The target is a DUF1876 domain-containing protein from Actinomycetes.

Target sequence: MDATTQWNITVDIDEEENNTVANVSVRTPGGVEVTGVGRSNRNPNDPSVPEIGDELAVGRALGNLSERLLHRAERDITSVTGQPSHVHR

Starting binder sequence: DDEEELEDYRYFLGDDYKAYLITFETAEERKEAYAELKSIEKKAPKGILKVKESKDLSLLVVLKKKSVGIQSMVWSYLDNFDVEITRLQ

Modelled complex:
């Protein structure tokens, strides 16, 4: 029996030319998996610095994951209370 | 036969692919999204995108790694919906 609560987040980055797509996934102890997705598109006239595209895509994916987790929390609260709820960031 | 349908899609279960379960809020949204994503699948090169209807208001979406243009197109379209995204692989 495991009494420790730990969340694991996986970051997956896929790059092609000026485009980056990042996935950020978390698997909760209850077995639920939630994924956030973020993208970046570099202007081809700008210098190519791949790390900037990755930072933008991953940052946006993390923000998206945050939004989805909060939305899920709202649904879970509604499920317990029987009434609509709004969870503040 | 469900097993025979899965064998038709086994190319998409390898390490070169990412697979997601996309869950919509309504059957009408899933129907609309299925039609559009299927249109993208038909226009894309073979082996890049696969879309299949699933139960519980969901679509199975499989995307080839390193085909970031098609990935970005799919995610940009899905941003129009309030979906849950579950990474399967």
């Amino acid at each position: 029996m495991d009494a420790t609560t730990q969340w694991n987040i996986t970051v997956d980055i896929d790059e092609e030319e000026n485009n980056t797509v990042a996935n950020v996934s978390v698997r909760t102890p209850g077995g639920v998996e939630v994924t956030g997705v973020g993208r970046s598109n570099r202007n081809p006239n700008d210098p190519s610095v791949p790390e900037i595209g990755d930072e933008l895509a991953v940052g946006r994916a993390l923000g998206n994951l945050s939004e989805r987790l909060l939305h899920r929390a709202e649904r879970d609260i509604t499920s317990v209370t029987g009434q609509p709820s709004h969870v503040h960031r | 036969d469900d097993e025979e349908e899965l064998e038709d899609y086994r190319y998409f279960l390898g390490d070169d692919y990412k697979a997601y379960l996309i869950t919509f809020e309504t059957a009408e949204e899933r129907k609309e999204a299925y039609a559009e994503l299927k249109s993208i699948e038909k226009k894309a090169p073979k082996g890049i995108l696969k879309v299949k209807e699933s139960k519980d208001l969901s679509l199975l979406v499989v995307l080839k790694k390193k085909s970031v243009g098609i990935q970005s197109m799919v995610w940009s379209y899905l941003d129009n919906f309030d979906v849950e995204i579950t990474r399967l692989q």

All structures and shifts in binding here come from computation, not measurement.

## Round 1: positions 68 and 75

We change the binder's V to R at position 68 and W to E at position 75, both in helix 3. V68 nestles against the target's D14, E15, E16, N19, T20 and V21, while W75 rests on target V37. Does this cost any predicted binding?

Result: Yes, a great deal, and the starting design stays. The variant cannot be placed reliably on the target. Swapping hydrophobic side chains for charged ones probably spoils the packing, though either change could be responsible.

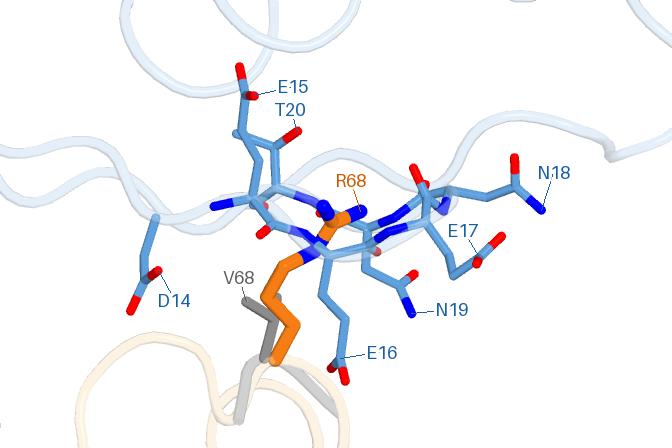
V to R at position 68, overlaid on the earlier pose near target D14 to T20, with the old side chain gray, the new one orange and target residues blue. These views use one predicted model apiece and draw its polar contacts as dashes; a bond that most other predictions lack is treated as absent in the text.

## Round 2: positions 12 and 86

Next come F to M at position 12 and T to I at position 86. The binder's loop residue F12 has no lasting target contact; T86, in strand 4, grazes target E33 and T35. Is this a stronger or weaker candidate?

Result: Stronger, the prediction says, and it becomes the best design so far. I86 packs against target V32, E33 and V34, while M12 makes no lasting contact. Covering those valines with a larger hydrophobic side chain is the likelier source of the gain.

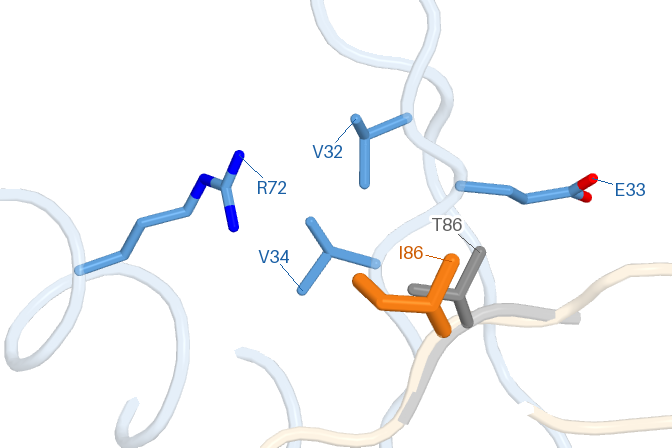
T to I at position 86, beside target V32, E33 and V34.

## Round 3: positions 86 and 87

We try I to V at position 86 and R to K at position 87. I86 covers target V32 to V34. R87 forms a salt bridge with target D12, hydrogen-bonds to N23 and pairs backbones with E33. What verdict would you give?

Result: Unfavourable; predicted binding falls, so both are dropped. V86 reaches only target V32, and K87 keeps the salt bridge but loses N23. Either loss could matter.

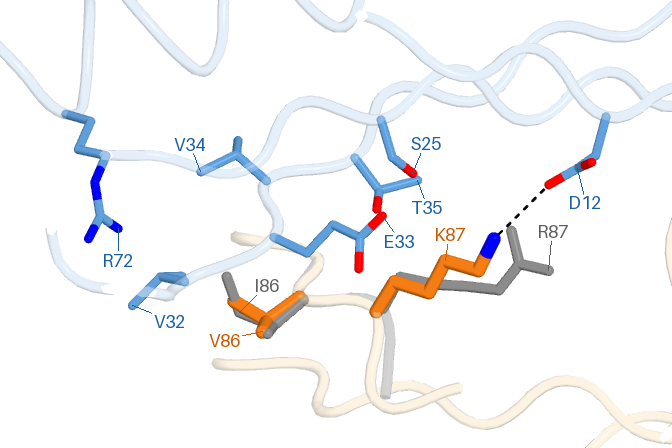
I to V at position 86 and R to K at position 87, near target D12 and V32 to V34.

## Round 4: positions 66 and 87

Now K to R at position 66 accompanies R to K at position 87. The binder's loop residue K66 brushes target E16, and R87 engages D12, N23 and E33. Does the binder bind better?

Result: No, predicted binding stays about the same, and neither is kept. R66 makes a backbone hydrogen bond to target D14, while binder V68 and G69 lose theirs to E16. K87 again holds target D12, hinting that the shorter residue at 86 was round 3's problem.

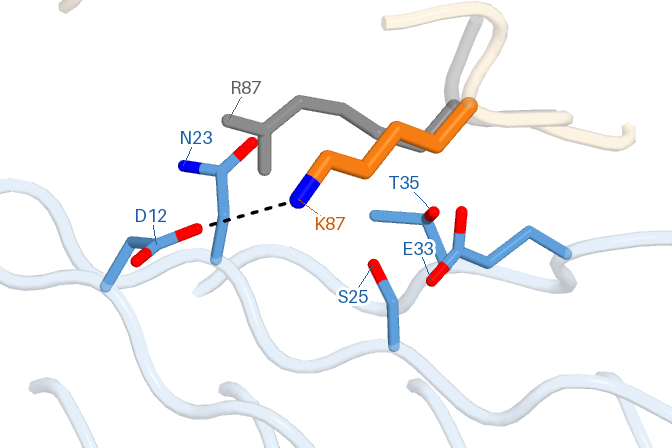
R to K at position 87, near target D12, N23 and E33.

## Round 5: positions 66 and 87

The same sites take K to I at position 66 and R to Q at position 87. K66 only skims target E16, whereas R87 pairs its charge with D12. What affinity change is expected?

Result: A decrease, so both are discarded. I66 still only skims target E16. Q87 hydrogen-bonds to target S25 but cannot form the salt bridge, suggesting that positive charge matters here.

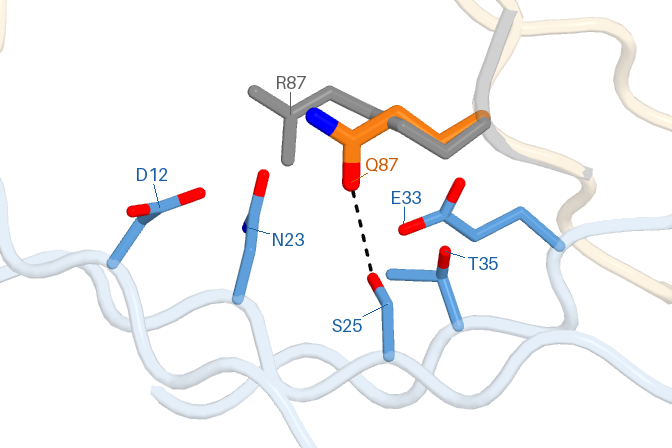
R to Q at position 87, near target D12, S25 and E33.

## Round 6: positions 20 and 84

We change Y to D at position 20 and E to Q at position 84. The binder's Y20, in strand 1, packs against and hydrogen-bonds to target N23. E84, in strand 4, forms salt bridges with target R72 and R75. Is binding affected?

Result: It seems so: predicted binding weakens sharply, and we keep neither. D20 and Q84 make only glancing contact, and binder R87 loses its bridge to D12. Removing the ring and neutralising the acid are both plausible causes.

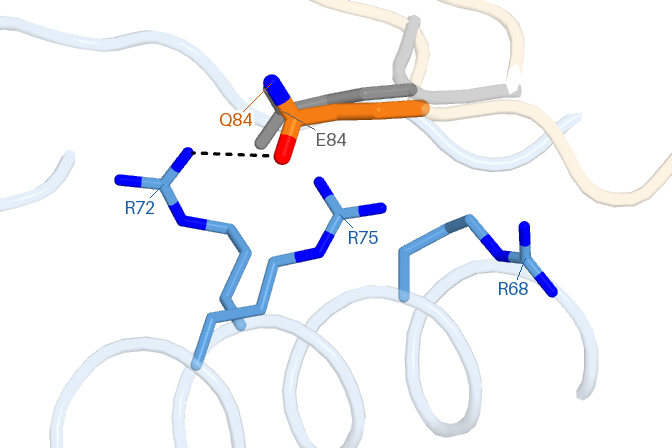
E to Q at position 84, facing target R68, R72 and R75.

## Round 7: positions 20 and 85

Consider Y to F at position 20 with I to V at position 85. Y20 leans on target N23 and hydrogen-bonds to it. I85 pairs backbones with target T35 and packs against T35 and V37. Does trimming them cost anything?

Result: No, predicted binding improves, making this the best design so far. F20 packs against target N23 and T35, and binder K18 now hydrogen-bonds to N23 as R87 lets go. V85 keeps its backbone pairing and touches target T35 and R68. The smaller pair may fit better around T35, but the credit cannot be divided.

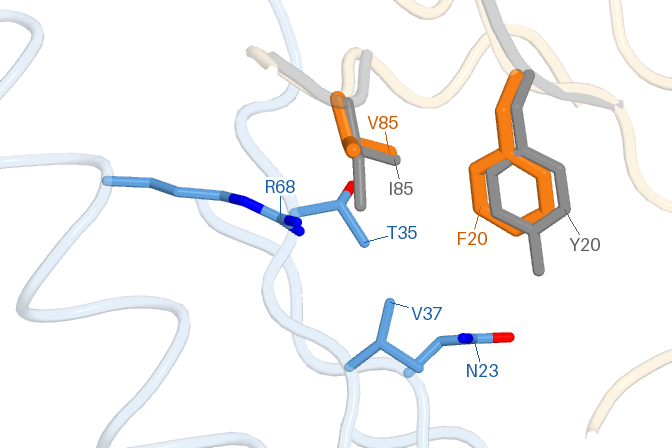
Y to F at position 20 and I to V at position 85, around target N23, T35, V37 and R68.

## Round 8: positions 20 and 71

Next are F to I at position 20 and Q to E at position 71. F20 lies on target N23 and T35; Q71, in helix 3, hydrogen-bonds to target D14. Would this be a stronger or weaker candidate?

Result: Far weaker in the prediction, with no dependable bound arrangement, so it is set aside. Isoleucine may be a poor substitute for a flat ring, and E71 may repel the target's acidic D14.

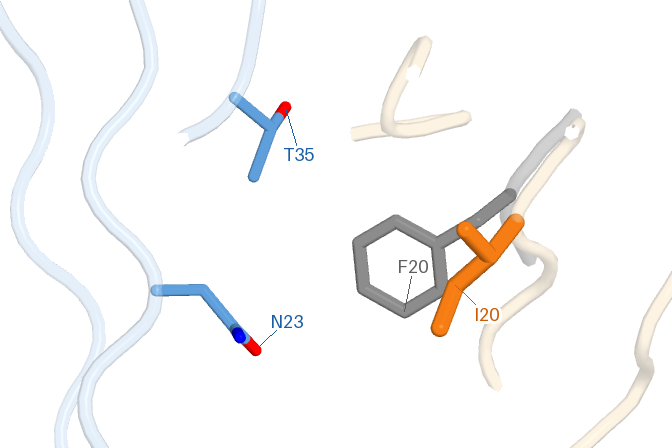
F to I at position 20, overlaid on the earlier pose beside target N23 and T35.

## Round 9: positions 18 and 87

We exchange K to R at position 18 and R to K at position 87. K18, in strand 1, forms a salt bridge with target D14 and a hydrogen bond with N23; R87 bridges to D12. What is your verdict?

Result: Neutral; predicted binding is flat, and neither is adopted. R18 bridges to target D12 and D14, and K87 to D12 and E33, while binder F20 loses T35. With both charges preserved, the rearrangements may simply balance.

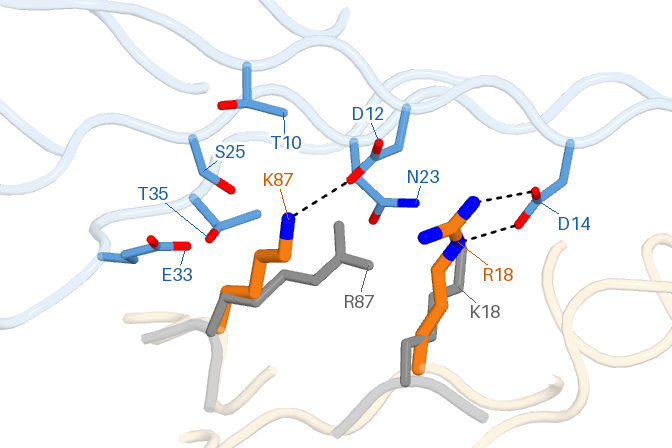
K to R at position 18 and R to K at position 87, near target D12, D14 and E33.

## Round 10: positions 72 and 76

Helix 3 takes S to M at position 72 and S to A at position 76. Both serines lightly touch target R39, and S72 also V21. Does binding get better?

Result: No, the prediction hardly moves, so the serines stay. A76 remains peripheral. M72 packs against target N19, V21 and R39, but binder V68 loses T20 and V21, so one contact may merely replace another.

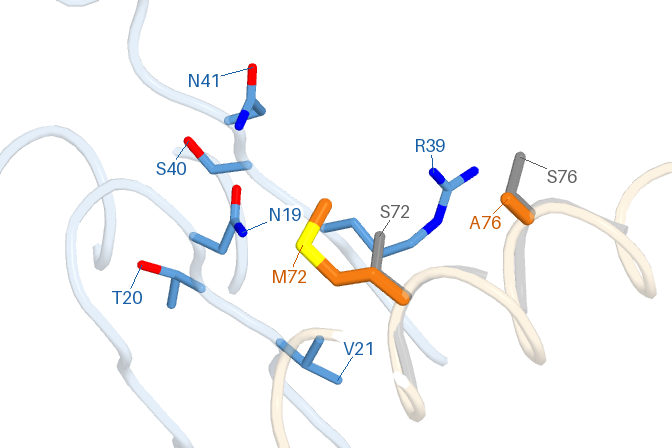
S to M at position 72 and S to A at position 76, near target N19, V21 and R39.

## Round 11: positions 83 and 84

We try V to T at position 83 and E to D at position 84. The backbone of loop residue V83 hydrogen-bonds to target R68, and E84 bridges to R72 and R75. What affinity change is expected?

Result: None to speak of, and neither is retained. T83 adds a hydrogen bond to target R68, and D84 keeps the salt bridges. Charge seems more important than length at 84.

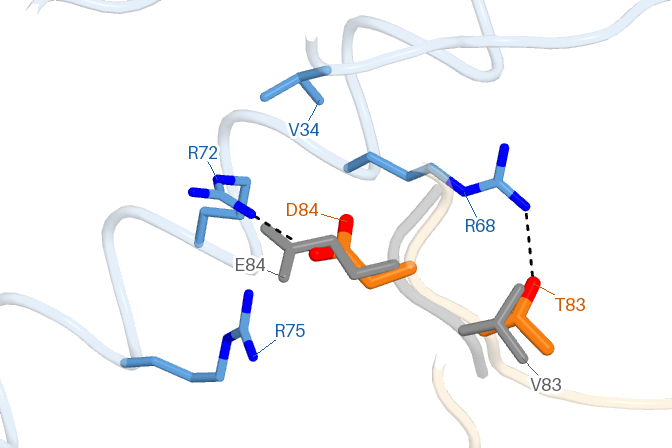
V to T at position 83 and E to D at position 84, facing target R68, R72 and R75.

## Round 12: positions 65 and 86

Now come K to Y at position 65 and I to L at position 86. The binder's loop residue K65 grazes target D14, while I86 covers V32 to V34. Do these affect predicted binding?

Result: They don't appear to, and the best design so far stands. Y65 packs against and hydrogen-bonds to target D12, while binder V68 loses some contact. L86 still reaches both target valines, which may be what this position needs.

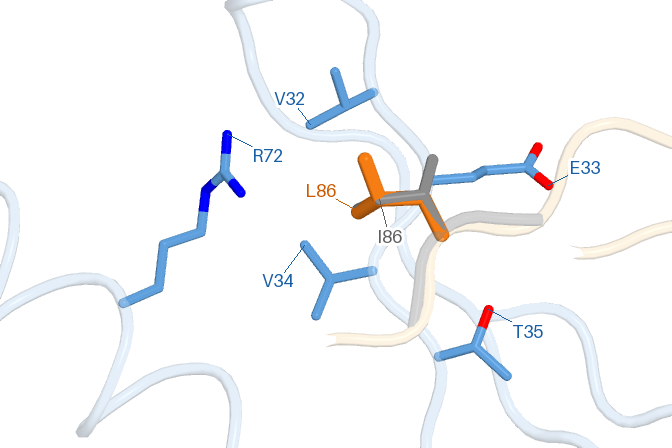
I to L at position 86, beside target V32, E33 and V34.

## Round 13: positions 72 and 83

We change S to L at position 72 and V to I at position 83. S72 skims target V21 and R39, and V83 holds R68 through its backbone. Is there a cost?

Result: No, predicted binding holds, but without a gain neither is kept. I83 preserves the backbone bond. Like methionine, L72 packs against target N19, V21 and R39 while binder V68 loses T20 and V21, again suggesting a trade.

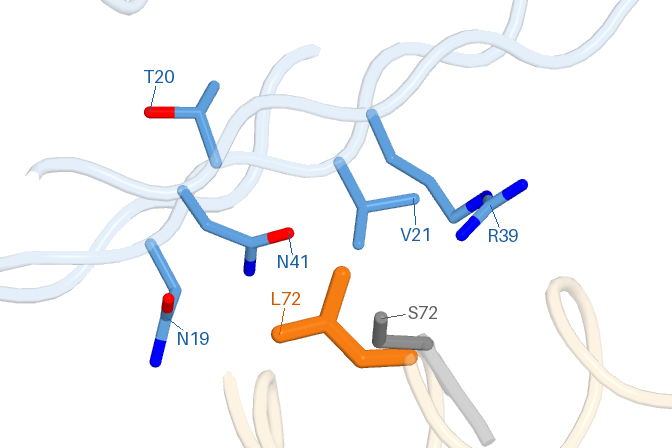
S to L at position 72, near target N19, V21 and R39.

## Round 14: positions 1 and 83

Here D to S at position 1 joins V to T at position 83. The binder's D1 has no stable target contact, and V83's backbone bonds to target R68. Stronger or weaker?

Result: Neither; it is predicted to be equivalent, and we leave it behind. S1 makes no stable contact either. T83 again adds a hydrogen bond to target R68, perhaps worth little more than the bond to water it replaces.

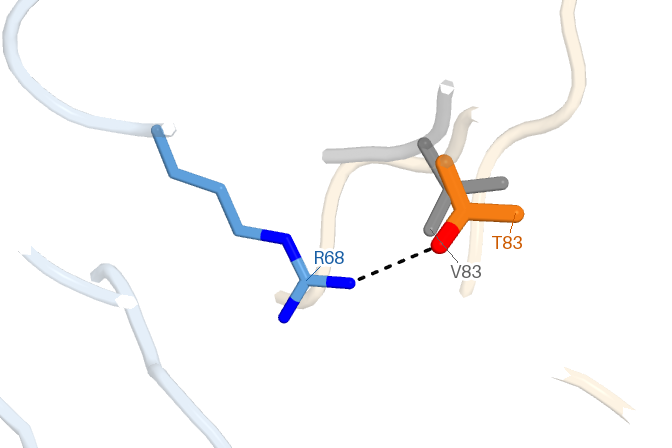
V to T at position 83, beside target R68.

## Round 15: positions 86 and 87

We test I to R at position 86 with R to K at position 87. I86 lies across target V32 to V34, and R87 bridges to D12. How would you judge this pair?

Result: Unfavourable; predicted binding drops, and both are rejected. K87 keeps the bridge, but R86 packs only against target V32. Since K87 was tolerated in rounds 4 and 9, lost hydrophobic coverage at 86 is the likely cause.

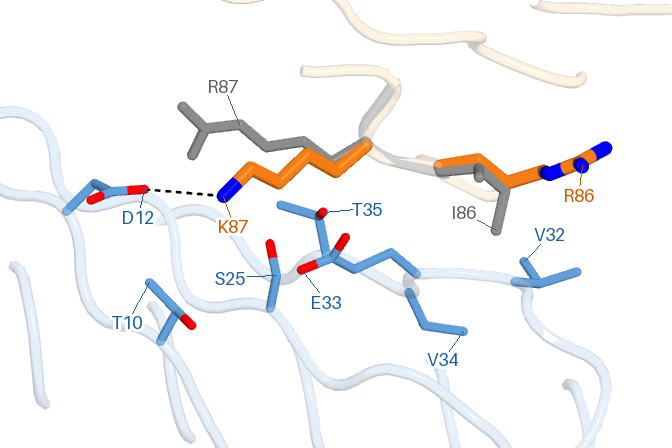
I to R at position 86 and R to K at position 87, near target D12 and V32 to V34.

## Round 16: positions 67 and 83

Next, S to D at position 67 accompanies V to T at position 83. The binder's loop residue S67 brushes target E16, and V83 bonds to R68 through its backbone. Does binding improve?

Result: No, predicted binding is much the same, so neither carries forward. T83 repeats its extra hydrogen bond. D67 puts a negative charge near target E16, and the contacts do not explain why this is tolerated.

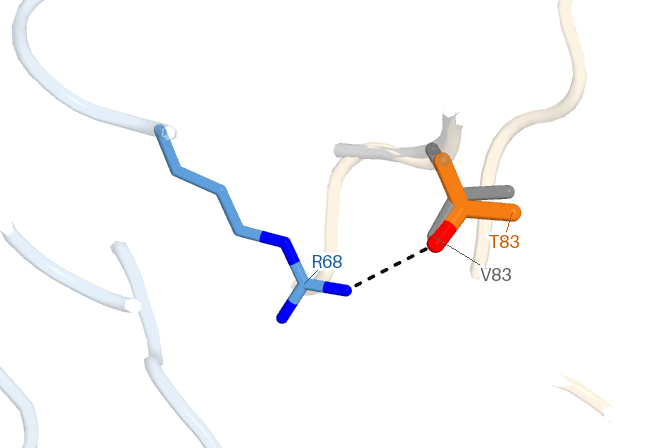
V to T at position 83, next to target R68.

## Round 17: positions 67 and 87

We make S to N at position 67 and R to E at position 87. S67 just touches target E16; R87 bridges to D12 and packs against E33. What affinity change is expected?

Result: A large decrease, and both are dropped. N67 has no lasting contact. E87 hydrogen-bonds to target S25 but sits near the acidic D12 and E33, and binder F20 loses its packing. Repulsion at 87 probably dominates, consistent with round 5's milder loss alongside neutral glutamine.

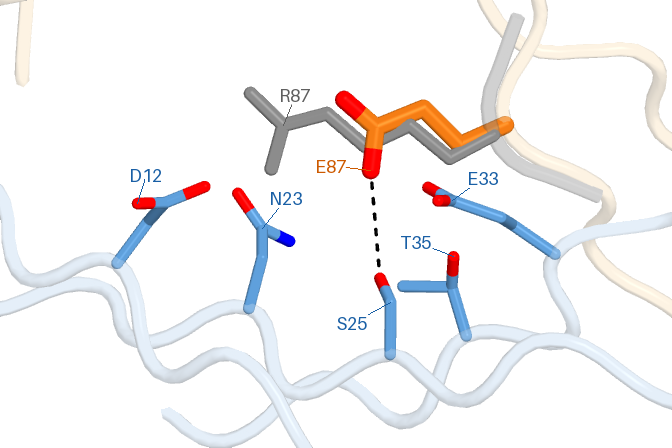
R to E at position 87, near target D12, S25 and E33.

## Round 18: positions 56 and 87

We pair D to E at position 56 with R to K at position 87. The binder's loop residue D56 makes no persistent target contact, while R87 engages target D12 and E33. Is predicted binding affected?

Result: Apparently not, and neither is adopted. E56 is no more involved than D56. K87 bridges to target D12 and E33, though binder F20 loses T35. Either positive residue seems to serve at 87.

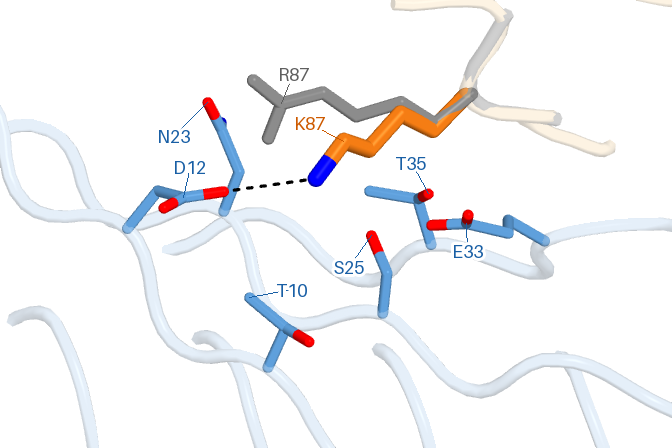
R to K at position 87, among target D12, E33 and T35.

## What the predictions favor

The best design overall comes from round 7 and is predicted to bind far better than the start. It carries F to M at position 12, Y to F at position 20, I to V at position 85 and T to I at position 86.

Final binder sequence: DDEEELEDYRYMLGDDYKAFLITFETAEERKEAYAELKSIEKKAPKGILKVKESKDLSLLVVLKKKSVGIQSMVWSYLDNFDVEVIRLQ

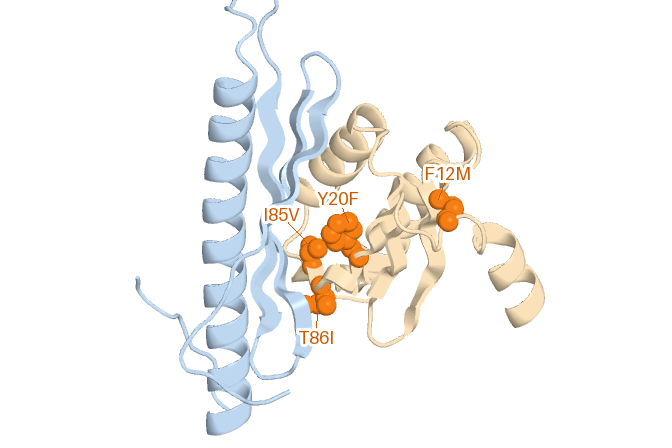
The final complex, with the target pale blue, the binder pale orange and side chains that differ from the start as orange spheres.

The predictions favor a binder strand that pairs with the target's backbone at E33 and T35. Along it, they favor an acid at 84 facing target R72 and R75, valine at 85 against T35, isoleucine or leucine at 86 covering V32 and V34, and arginine or lysine at 87 reaching D12. Nearby, they favor an aromatic ring at 20 on target N23, with phenylalanine and V85 doing best together.

The modelled interface also rests on a positive residue at 18 and Q71 near target D14, V68 against the stretch from D14 to V21, W75 on V37 and D79 bridging to R39, though none was tested alone. Extra bulk at binder position 72 and an extra hydrogen bond at 83 bring no predicted gain.

The predictions argue against valine or arginine at 86 and against removing or reversing the charge at 87. On the evidence of paired changes, they also discourage losing the ring at 20, neutralising 84, or putting charges at 68, 71 and 75.